# Design review: a nanobody against a Granulicella Fe(2+)-trafficking protein

The target was a probable Fe(2+)-trafficking protein from Granulicella.

Target sequence: MDHMVFCTKYKAEMKGLPEPPFDSEFGQKIYKNVSEKAWGEWVERQKMLLNEYRLQPWTREAQEFLVEQMNEFFFGEGGALPKEYVAPK

Its site combined a loop running from Leu17 to Asp23, a helical face from Glu36 to Asn51, a loop bearing Pro57 and Trp58, and further helical surface from Gln63 to Met70.

Starting nanobody: QVQLVESGGGLVQAGGSLRLSCAASGFTIKYYIMYWYRQAPGKEREWVAAITTTRGTTEYADSVKGRFTISRDNAKNTVYLQMNSLKPEDTAVYYCYVLNLGNYWGQGTQVTVSA

Backbone model:
């Protein structure tokens, strides 16, 4: 069964992700508001960002940076960690 | 529960081939970047290959380009690394890793390439 969302990036009802991408309130925000299509575009940008900044993705520093960029990409709230963010285990 | 299980490692002579598998459970692999990393004795873990979600775009470390191929089977929720023309320098423990679900690694599978 498809999960449908009103995608904040495309301003349209679209197919969403099958599960939240993070175990947090921010993960729930994405799950409720970001389409599968927008998520795919973020994944390509994420790859470019990791290469550009030569980040090791498992580090807290890299994950916080990516969440800041993700927040800007989907919601236009660049440069800040969302208040809903909780670091992964 | 997110889990990654690597298999397919072994001992092979230089010039040979191996195919590694990473069976994933607890999440749907097609929505995440899946990575292979490796770690040789006395060295830091290094990136080998990645496969993305949208078009299955692949990327490779320069040292393995043309010899290794990452792929996935979404129906089996499994990622593969086909390693051809193996060299002694490829000797390492190979790890599967998923981005954006926390720090989930497999336990690794040993690849040993003899001269």
């Amino acid at each position: 069964m498809d999960h449908m969302v009103f995608c904040t990036k495309y301003k349209a009802e679209m197919k969403g992700l099958p599960e939240p991408p993070f175990d947090s309130e921010f993960g729930q925000k994405i799950y409720k508001n970001v389409s599968e299509k927008a998520w795919g575009e973020w994944v390509e940008r994420q790859k470019m960002l990791l290469n550009e900044y030569r980040l090791q993705p498992w580090t807290r520093e890299a994950q916080e940076f990516l969440v800041e960029q993700m927040n800007e990409f989907f919601f236009g709230e660049g440069g800040a960690l969302p208040k809903e963010y909780v670091a992964p285990k | 529960q997110v889990q990654l299980v690597e298999s397919g490692g072994g001992l092979v002579q230089a010039g040979g081939s191996l195919r590694l598998s990473c069976a994933a459970s607890g999440f749907t692999i097609k929505y995440y970047i899946m990575y292979w990393y490796r770690q040789a004795p006395g060295k830091e873990r290094e990136w080998v290959a990645a496969i993305t979600t949208t078009r299955g775009t692949t990327e490779y470390a320069d040292s393995v380009k043309g010899r290794f191929t990452i792929s996935r089977d979404n129906a089996k929720n499994t990622v593969y690394l086909q390693m051809n023309s193996l060299k002694p320098e490829d000797t390492a423990v190979y790890y599967c890793y998923v981005l954006n679900l926390g720090n989930y690694w497999g336990q690794g599978t040993q690849v040993t390439v003899s001269a």

Initially, CDR1 lay against the first loop and the helical face, CDR2 sat by target Glu44 and Lys47, and CDR3 joined framework aromatics around target Trp58. Numbering is sequential along each chain and follows no antibody scheme. All structures and binding outcomes here were computed, and none was measured.

## Round 1: Tyr35 to Gln

For binding to the target, Tyr35 to Gln was predicted to be strongly detrimental. This CDR1 tyrosine had only grazed target Leu50, yet the mutant could not be placed reliably. So slight a contact did not explain the loss, though the ring may have supported neighbouring binder residues. The starting design was retained.

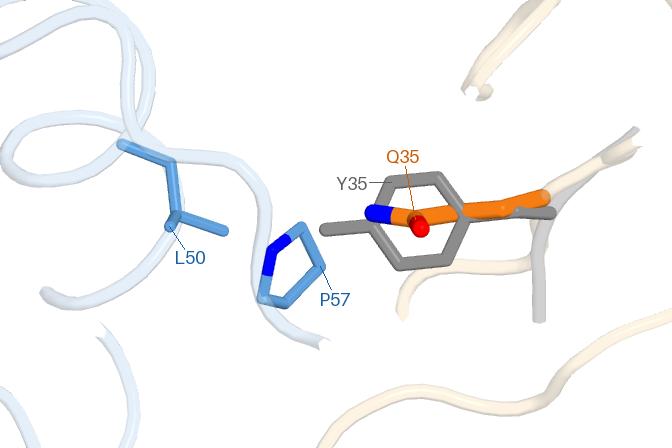
Tyr35 to Gln, with the old side chain in gray, the new one in orange, and target Leu50 and Pro57 in blue. Each close-up shows one of several predicted models, with close polar atoms joined by dashes; a bond that most other predictions lack is treated as absent in the text.

## Round 2: Asn100 to Ser and Leu101 to Ile

The CDR3 mutant with Asn100 to Ser and Leu101 to Ile was classified by prediction as affinity-enhancing, and became the best design so far. Asn100 had rested on target Phe22 and hydrogen-bonded to Gln46. The serine instead bonded to the backbone of target Pro21 and, through its own backbone, to Gln63.

Leu101 had merely brushed target Pro21, whereas isoleucine settled against target Phe22, Val67 and Met70. Covering this hydrophobic patch plausibly helped, but the gain belonged to the pair.

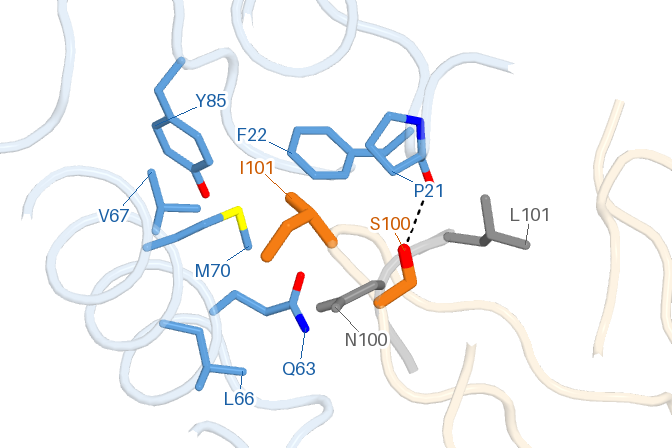
Asn100 to Ser and Leu101 to Ile, with target Pro21, Phe22, Gln63, Val67 and Met70.

## Round 3: Tyr97 to Leu and Leu99 to Ile

Predicted affinity for Tyr97 to Leu with Leu99 to Ile was severely compromised. Both original CDR3 residues had touched target Pro57, and Leu99 also met target Gln46 and Leu50. The mutant gave no dependable binding mode and was dropped. Both replacements were hydrophobic, which suggested that shape mattered here.

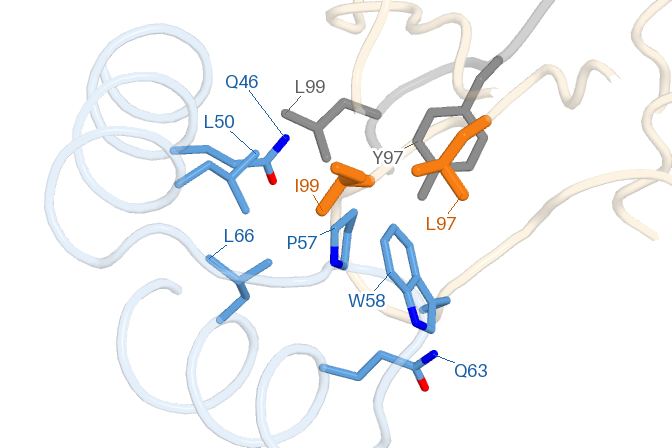
Tyr97 to Leu and Leu99 to Ile, near target Gln46, Leu50, Pro57 and Trp58.

## Round 4: Ser100 to Leu

For modelled binding, Ser100 to Leu was highly detrimental. Serine had bridged target Pro21 and Gln63, and with leucine no convincing complex emerged. Leucine lacks a hydroxyl to offer the target backbone and was probably too bulky, so serine stayed.

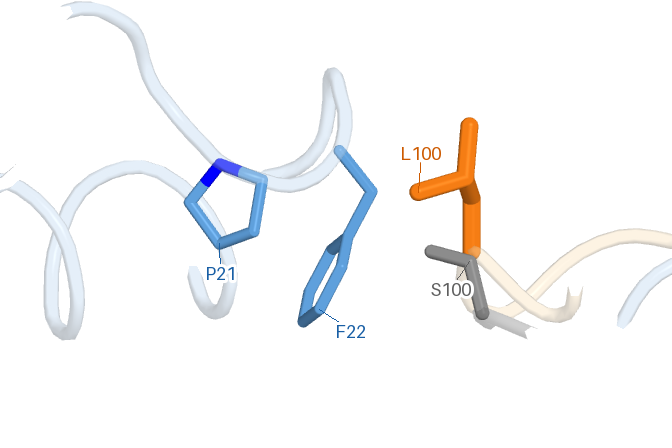
Ser100 to Leu, beside target Pro21 and Phe22.

## Round 5: Tyr97 to Glu and Ile101 to Phe

The mutant combining Tyr97 to Glu and Ile101 to Phe was computed to be sharply affinity-reducing. Tyr97 had covered target Pro57, and Ile101 the target's hydrophobic patch, but the mutant's placement was uncertain. Either a charge beside proline or an oversized ring could have been responsible. Neither was kept.

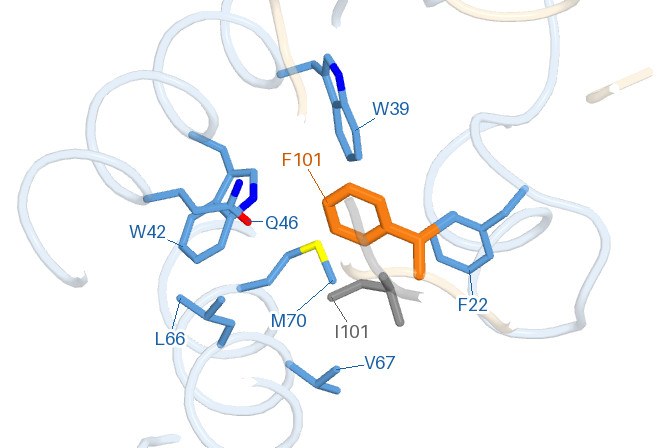
Ile101 to Phe, with target Phe22, Trp39, Val67 and Met70.

## Round 6: Ile101 to Leu and Asn103 to Gly

Expected affinity for Ile101 to Leu with Asn103 to Gly was greatly compromised. Ile101 had occupied the hydrophobic patch, while Asn103, also in CDR3, lay against target Trp58 and hydrogen-bonded to its backbone. No reliable complex formed, and the pair was discarded. Glycine may have removed an anchor and loosened the loop, although its effect was not isolated.

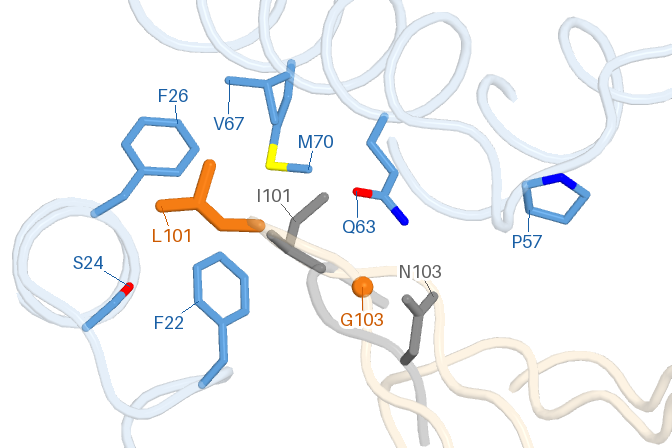
Ile101 to Leu and Asn103 to Gly, with target Phe22, Pro57, Gln63, Val67 and Met70.

## Round 7: Phe27 to Lys and Thr54 to Asp

For binding to the target, Phe27 to Lys with Thr54 to Asp was predicted to be beneficial, and both were carried forward. In CDR1, phenylalanine had scarcely reached target Glu19, whereas lysine hydrogen-bonded to the backbone of target Pro21. A positive charge may also have suited that acidic loop. Position 54 in CDR2 had no persistent contact before or after, so its share was unknown.

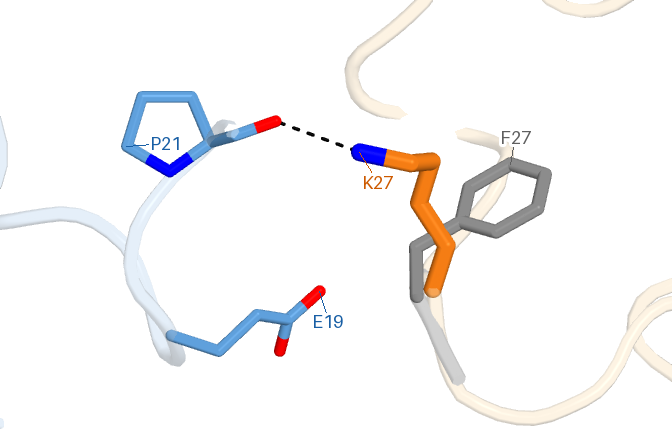
Phe27 to Lys, beside target Glu19 and Pro21.

## Round 8: Thr28 to Tyr and Asn103 to Tyr

The mutant carrying Thr28 to Tyr and Asn103 to Tyr was modelled as affinity-reducing and set aside. In CDR1, Tyr28 leaned on target Pro18 and Glu19 and kept the backbone bond to Glu19, but lost threonine's side-chain bond. Tyr103 spread across target Trp58, Gln63, Pro88 and Lys89 without asparagine's bond to the Trp58 backbone. Broader packing apparently did not repay the lost hydrogen bonds.

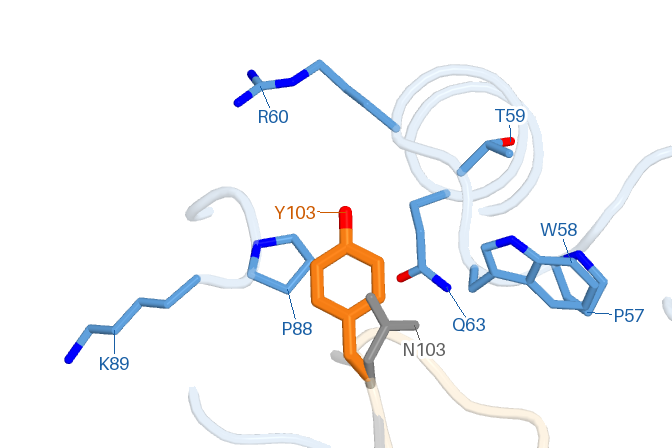
Asn103 to Tyr, with target Trp58, Gln63, Pro88 and Lys89.

## Round 9: Tyr97 to Leu

Computed affinity for Tyr97 to Leu alone was compromised. The ring had lain against target Pro57 and Trp58, while leucine hardly reached Pro57. Binder Asn103 also lost its bond to the target Trp58 backbone. Tyrosine, which was retained, probably supplied the reach and flat face this loop needed.

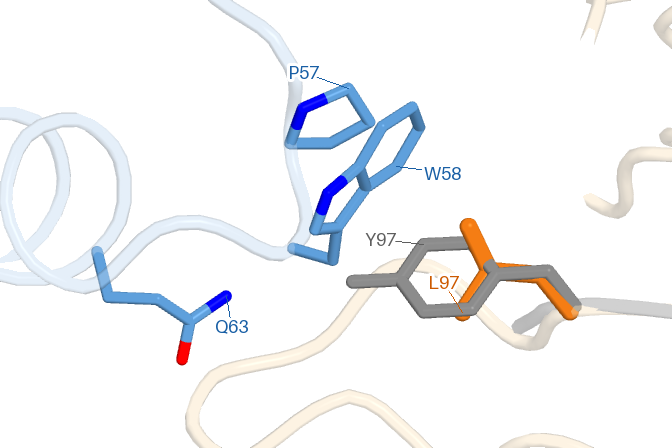
Tyr97 to Leu, near target Pro57, Trp58 and Gln63.

## Round 10: Ile101 to Phe

For predicted binding, Ile101 to Phe alone was very detrimental and was rejected. Phenylalanine still met target Phe22, Val67 and Met70, but binder Ser100 lost its bond to target Pro21. New CDR2 bonds to target Glu44 and Asn51 did not compensate. The larger ring may have displaced its neighbour in the loop.

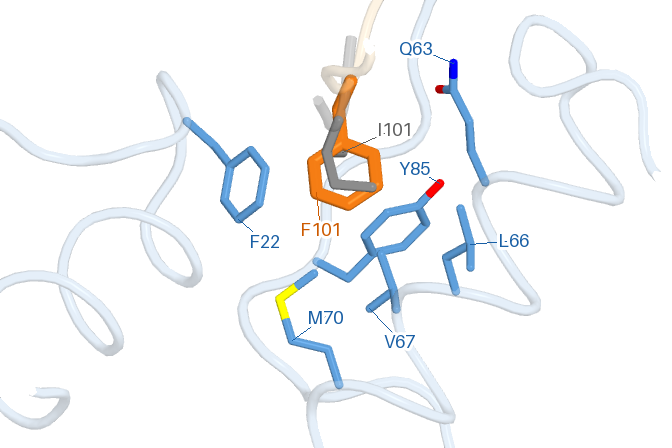
Ile101 to Phe, among target Phe22, Leu66, Val67 and Met70.

## Round 11: Tyr32 to Phe and Ile101 to Lys

Prediction classed the mutant with Tyr32 to Phe and Ile101 to Lys as affinity-reducing, and it was not kept. Tyr32 in CDR1 had contacted target Pro21 and Trp39, but phenylalanine only skimmed Trp39. Lysine left the hydrophobic patch for salt bridges with target Glu19 and Asp23.

Some packing was gained elsewhere, but binder Thr28 lost its bonds to target Glu19, and binder Leu99 its contact with target Gln46. The salt bridges seemed a poor exchange.

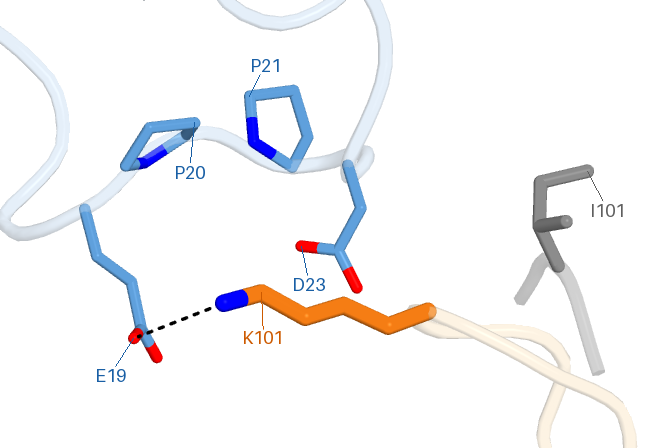
Ile101 to Lys, with the old binder laid onto the new pose, near target Glu19, Pro20, Pro21 and Asp23.

## Round 12: Leu99 to Gln and Ile101 to Leu

Modelled affinity for Leu99 to Gln with Ile101 to Leu was badly compromised, and both were dropped. Gln99 hydrogen-bonded to target Gln46 but gave up Leu50 and Pro57. Leu101 kept the patch and added target Gln63 and Leu66. Although binder Thr52 and Tyr97 gained bonds, Ser100 lost its bond to target Gln63, and Asn103 came away from target Trp58. This suggested a less favorable seating of CDR3.

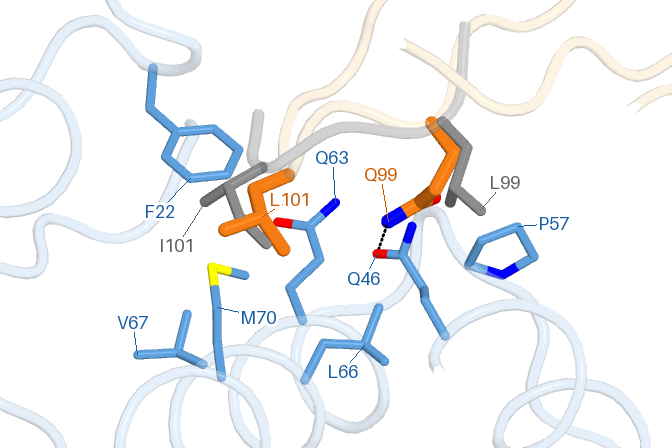
Leu99 to Gln and Ile101 to Leu, with target Phe22, Gln46, Pro57, Gln63 and Leu66.

## Round 13: Thr52 to Asn and Arg55 to Glu

For binding to the target, Thr52 to Asn with Arg55 to Glu was computed to be beneficial, and this CDR2 pair entered the best design so far. Position 52 traded packing against target Lys47 for a hydrogen bond to Glu44, while binder Thr53 lost contact with target Val43. The longer amide may have reached the carboxylate more easily. Neither residue at 55 held a lasting contact, though a longer-range charge effect remained possible.

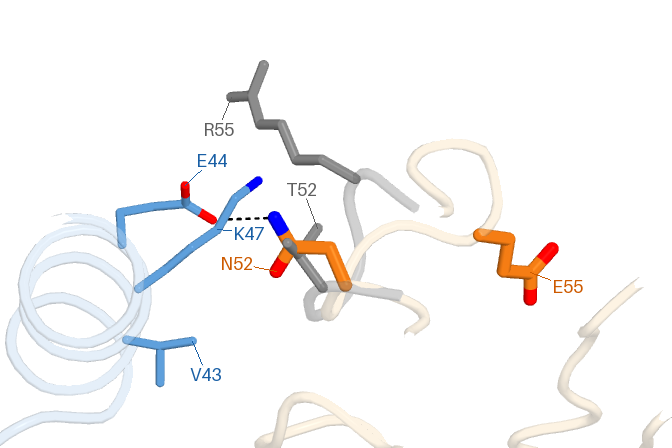
Thr52 to Asn and Arg55 to Glu, with target Val43, Glu44 and Lys47.

## Round 14: Tyr32 to Arg

The Tyr32 to Arg mutant was predicted to be strongly affinity-reducing. Tyrosine had rested against target Trp39, and with arginine the binder found no trustworthy position. A flexible, charged chain probably could not reproduce the ring's fit, and tyrosine stayed.

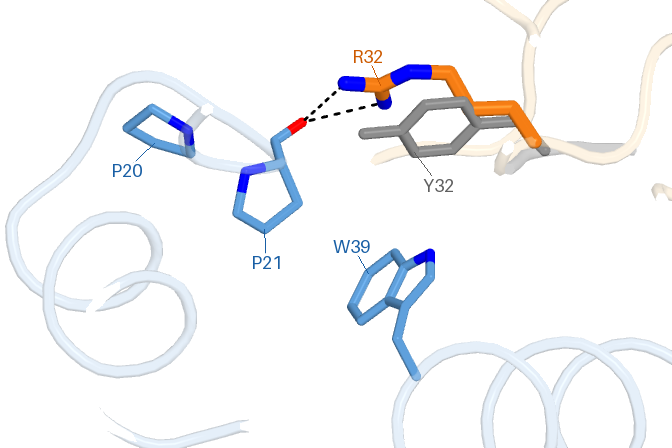
Tyr32 to Arg, near target Pro20, Pro21 and Trp39.

## Round 15: Thr57 to Val and Ile101 to Leu

Expected affinity for Thr57 to Val with Ile101 to Leu was heavily compromised, and neither was adopted. Binder position 57 in CDR2 only grazed target Lys47 either way. Leucine kept the hydrophobic patch and added target Gln63, to which binder Asn103 also bonded, while binder Tyr31 lost its packing against target Trp39. These modest shifts did not explain so large a drop.

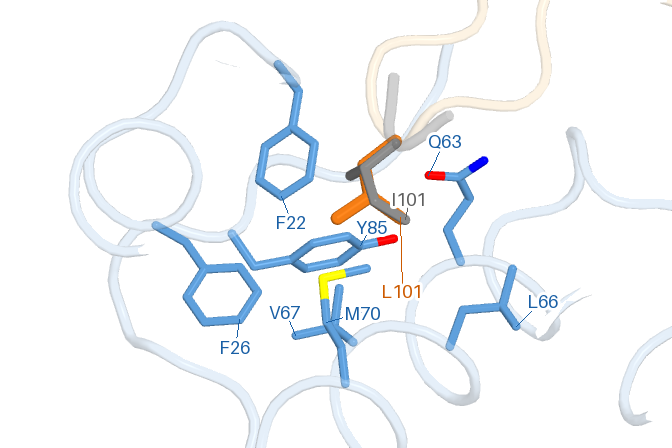
Ile101 to Leu, among target Phe22, Gln63, Val67 and Met70.

## Round 16: Leu99 to Gly

For modelled binding, Leu99 to Gly was beneficial and was kept. Leucine's packing against target Gln46, Leu50 and Pro57 gave way to a backbone hydrogen bond to Gln46. Binder Tyr35 now reached target Pro57, and binder Ile101 and Asn103 both engaged target Gln63. Losing the side chain, together with glycine's backbone freedom, probably let CDR3 settle closer.

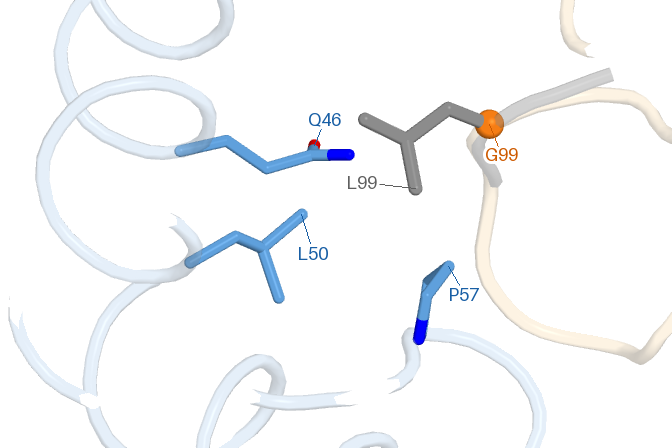
Leu99 to Gly, beside target Gln46, Leu50 and Pro57.

## The resulting design and what the target wants

The overall best design came from round 16 and was predicted to bind far better than the start. It carried Phe27 to Lys, Thr52 to Asn, Thr54 to Asp, Arg55 to Glu, Leu99 to Gly, Asn100 to Ser and Leu101 to Ile.

Final sequence: QVQLVESGGGLVQAGGSLRLSCAASGKTIKYYIMYWYRQAPGKEREWVAAINTDEGTTEYADSVKGRFTISRDNAKNTVYLQMNSLKPEDTAVYYCYVGSIGNYWGQGTQVTVSA

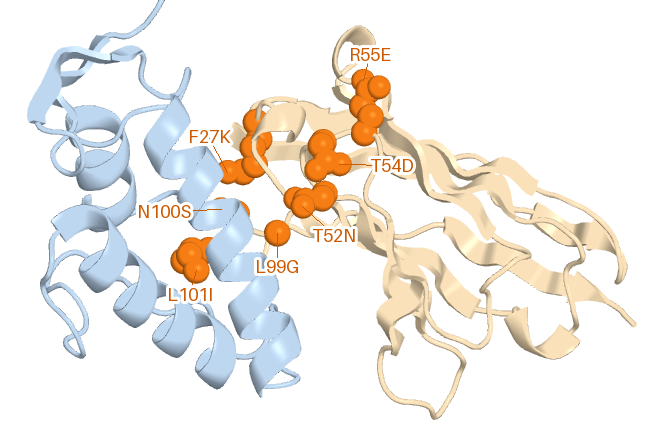
The whole final complex, with the target pale blue, the binder pale orange, and side chains that differ from the start as orange spheres.

The predictions favored a closely fitted CDR3: glycine at 99 beside target Gln46, a small hydrogen-bonding residue at 100, isoleucine at 101 on target Phe22, Val67 and Met70, and asparagine at 103 against the target Trp58 backbone. Aromatics flanked this core, with binder Tyr35, Tyr37, Tyr97 and Trp105 around target Pro57 and Trp58, and binder Tyr31 and Tyr32 on target Trp39. At the edges, binder Lys27, Thr28 and Asn52 supplied hydrogen bonds to target Pro21, Glu19 and Glu44, respectively. Of the retained substitutions, only Leu99 to Gly was tested alone.

The predictions disfavored the replacements tried for binder Tyr32, Tyr35 and Tyr97, as well as leucine at 100 and phenylalanine at 101. Every paired substitution that removed Ile101 or Asn103 also fared worse. Overall, they favored preserving CDR3's hydrogen bonds to the target backbone over adding bulk for extra contact.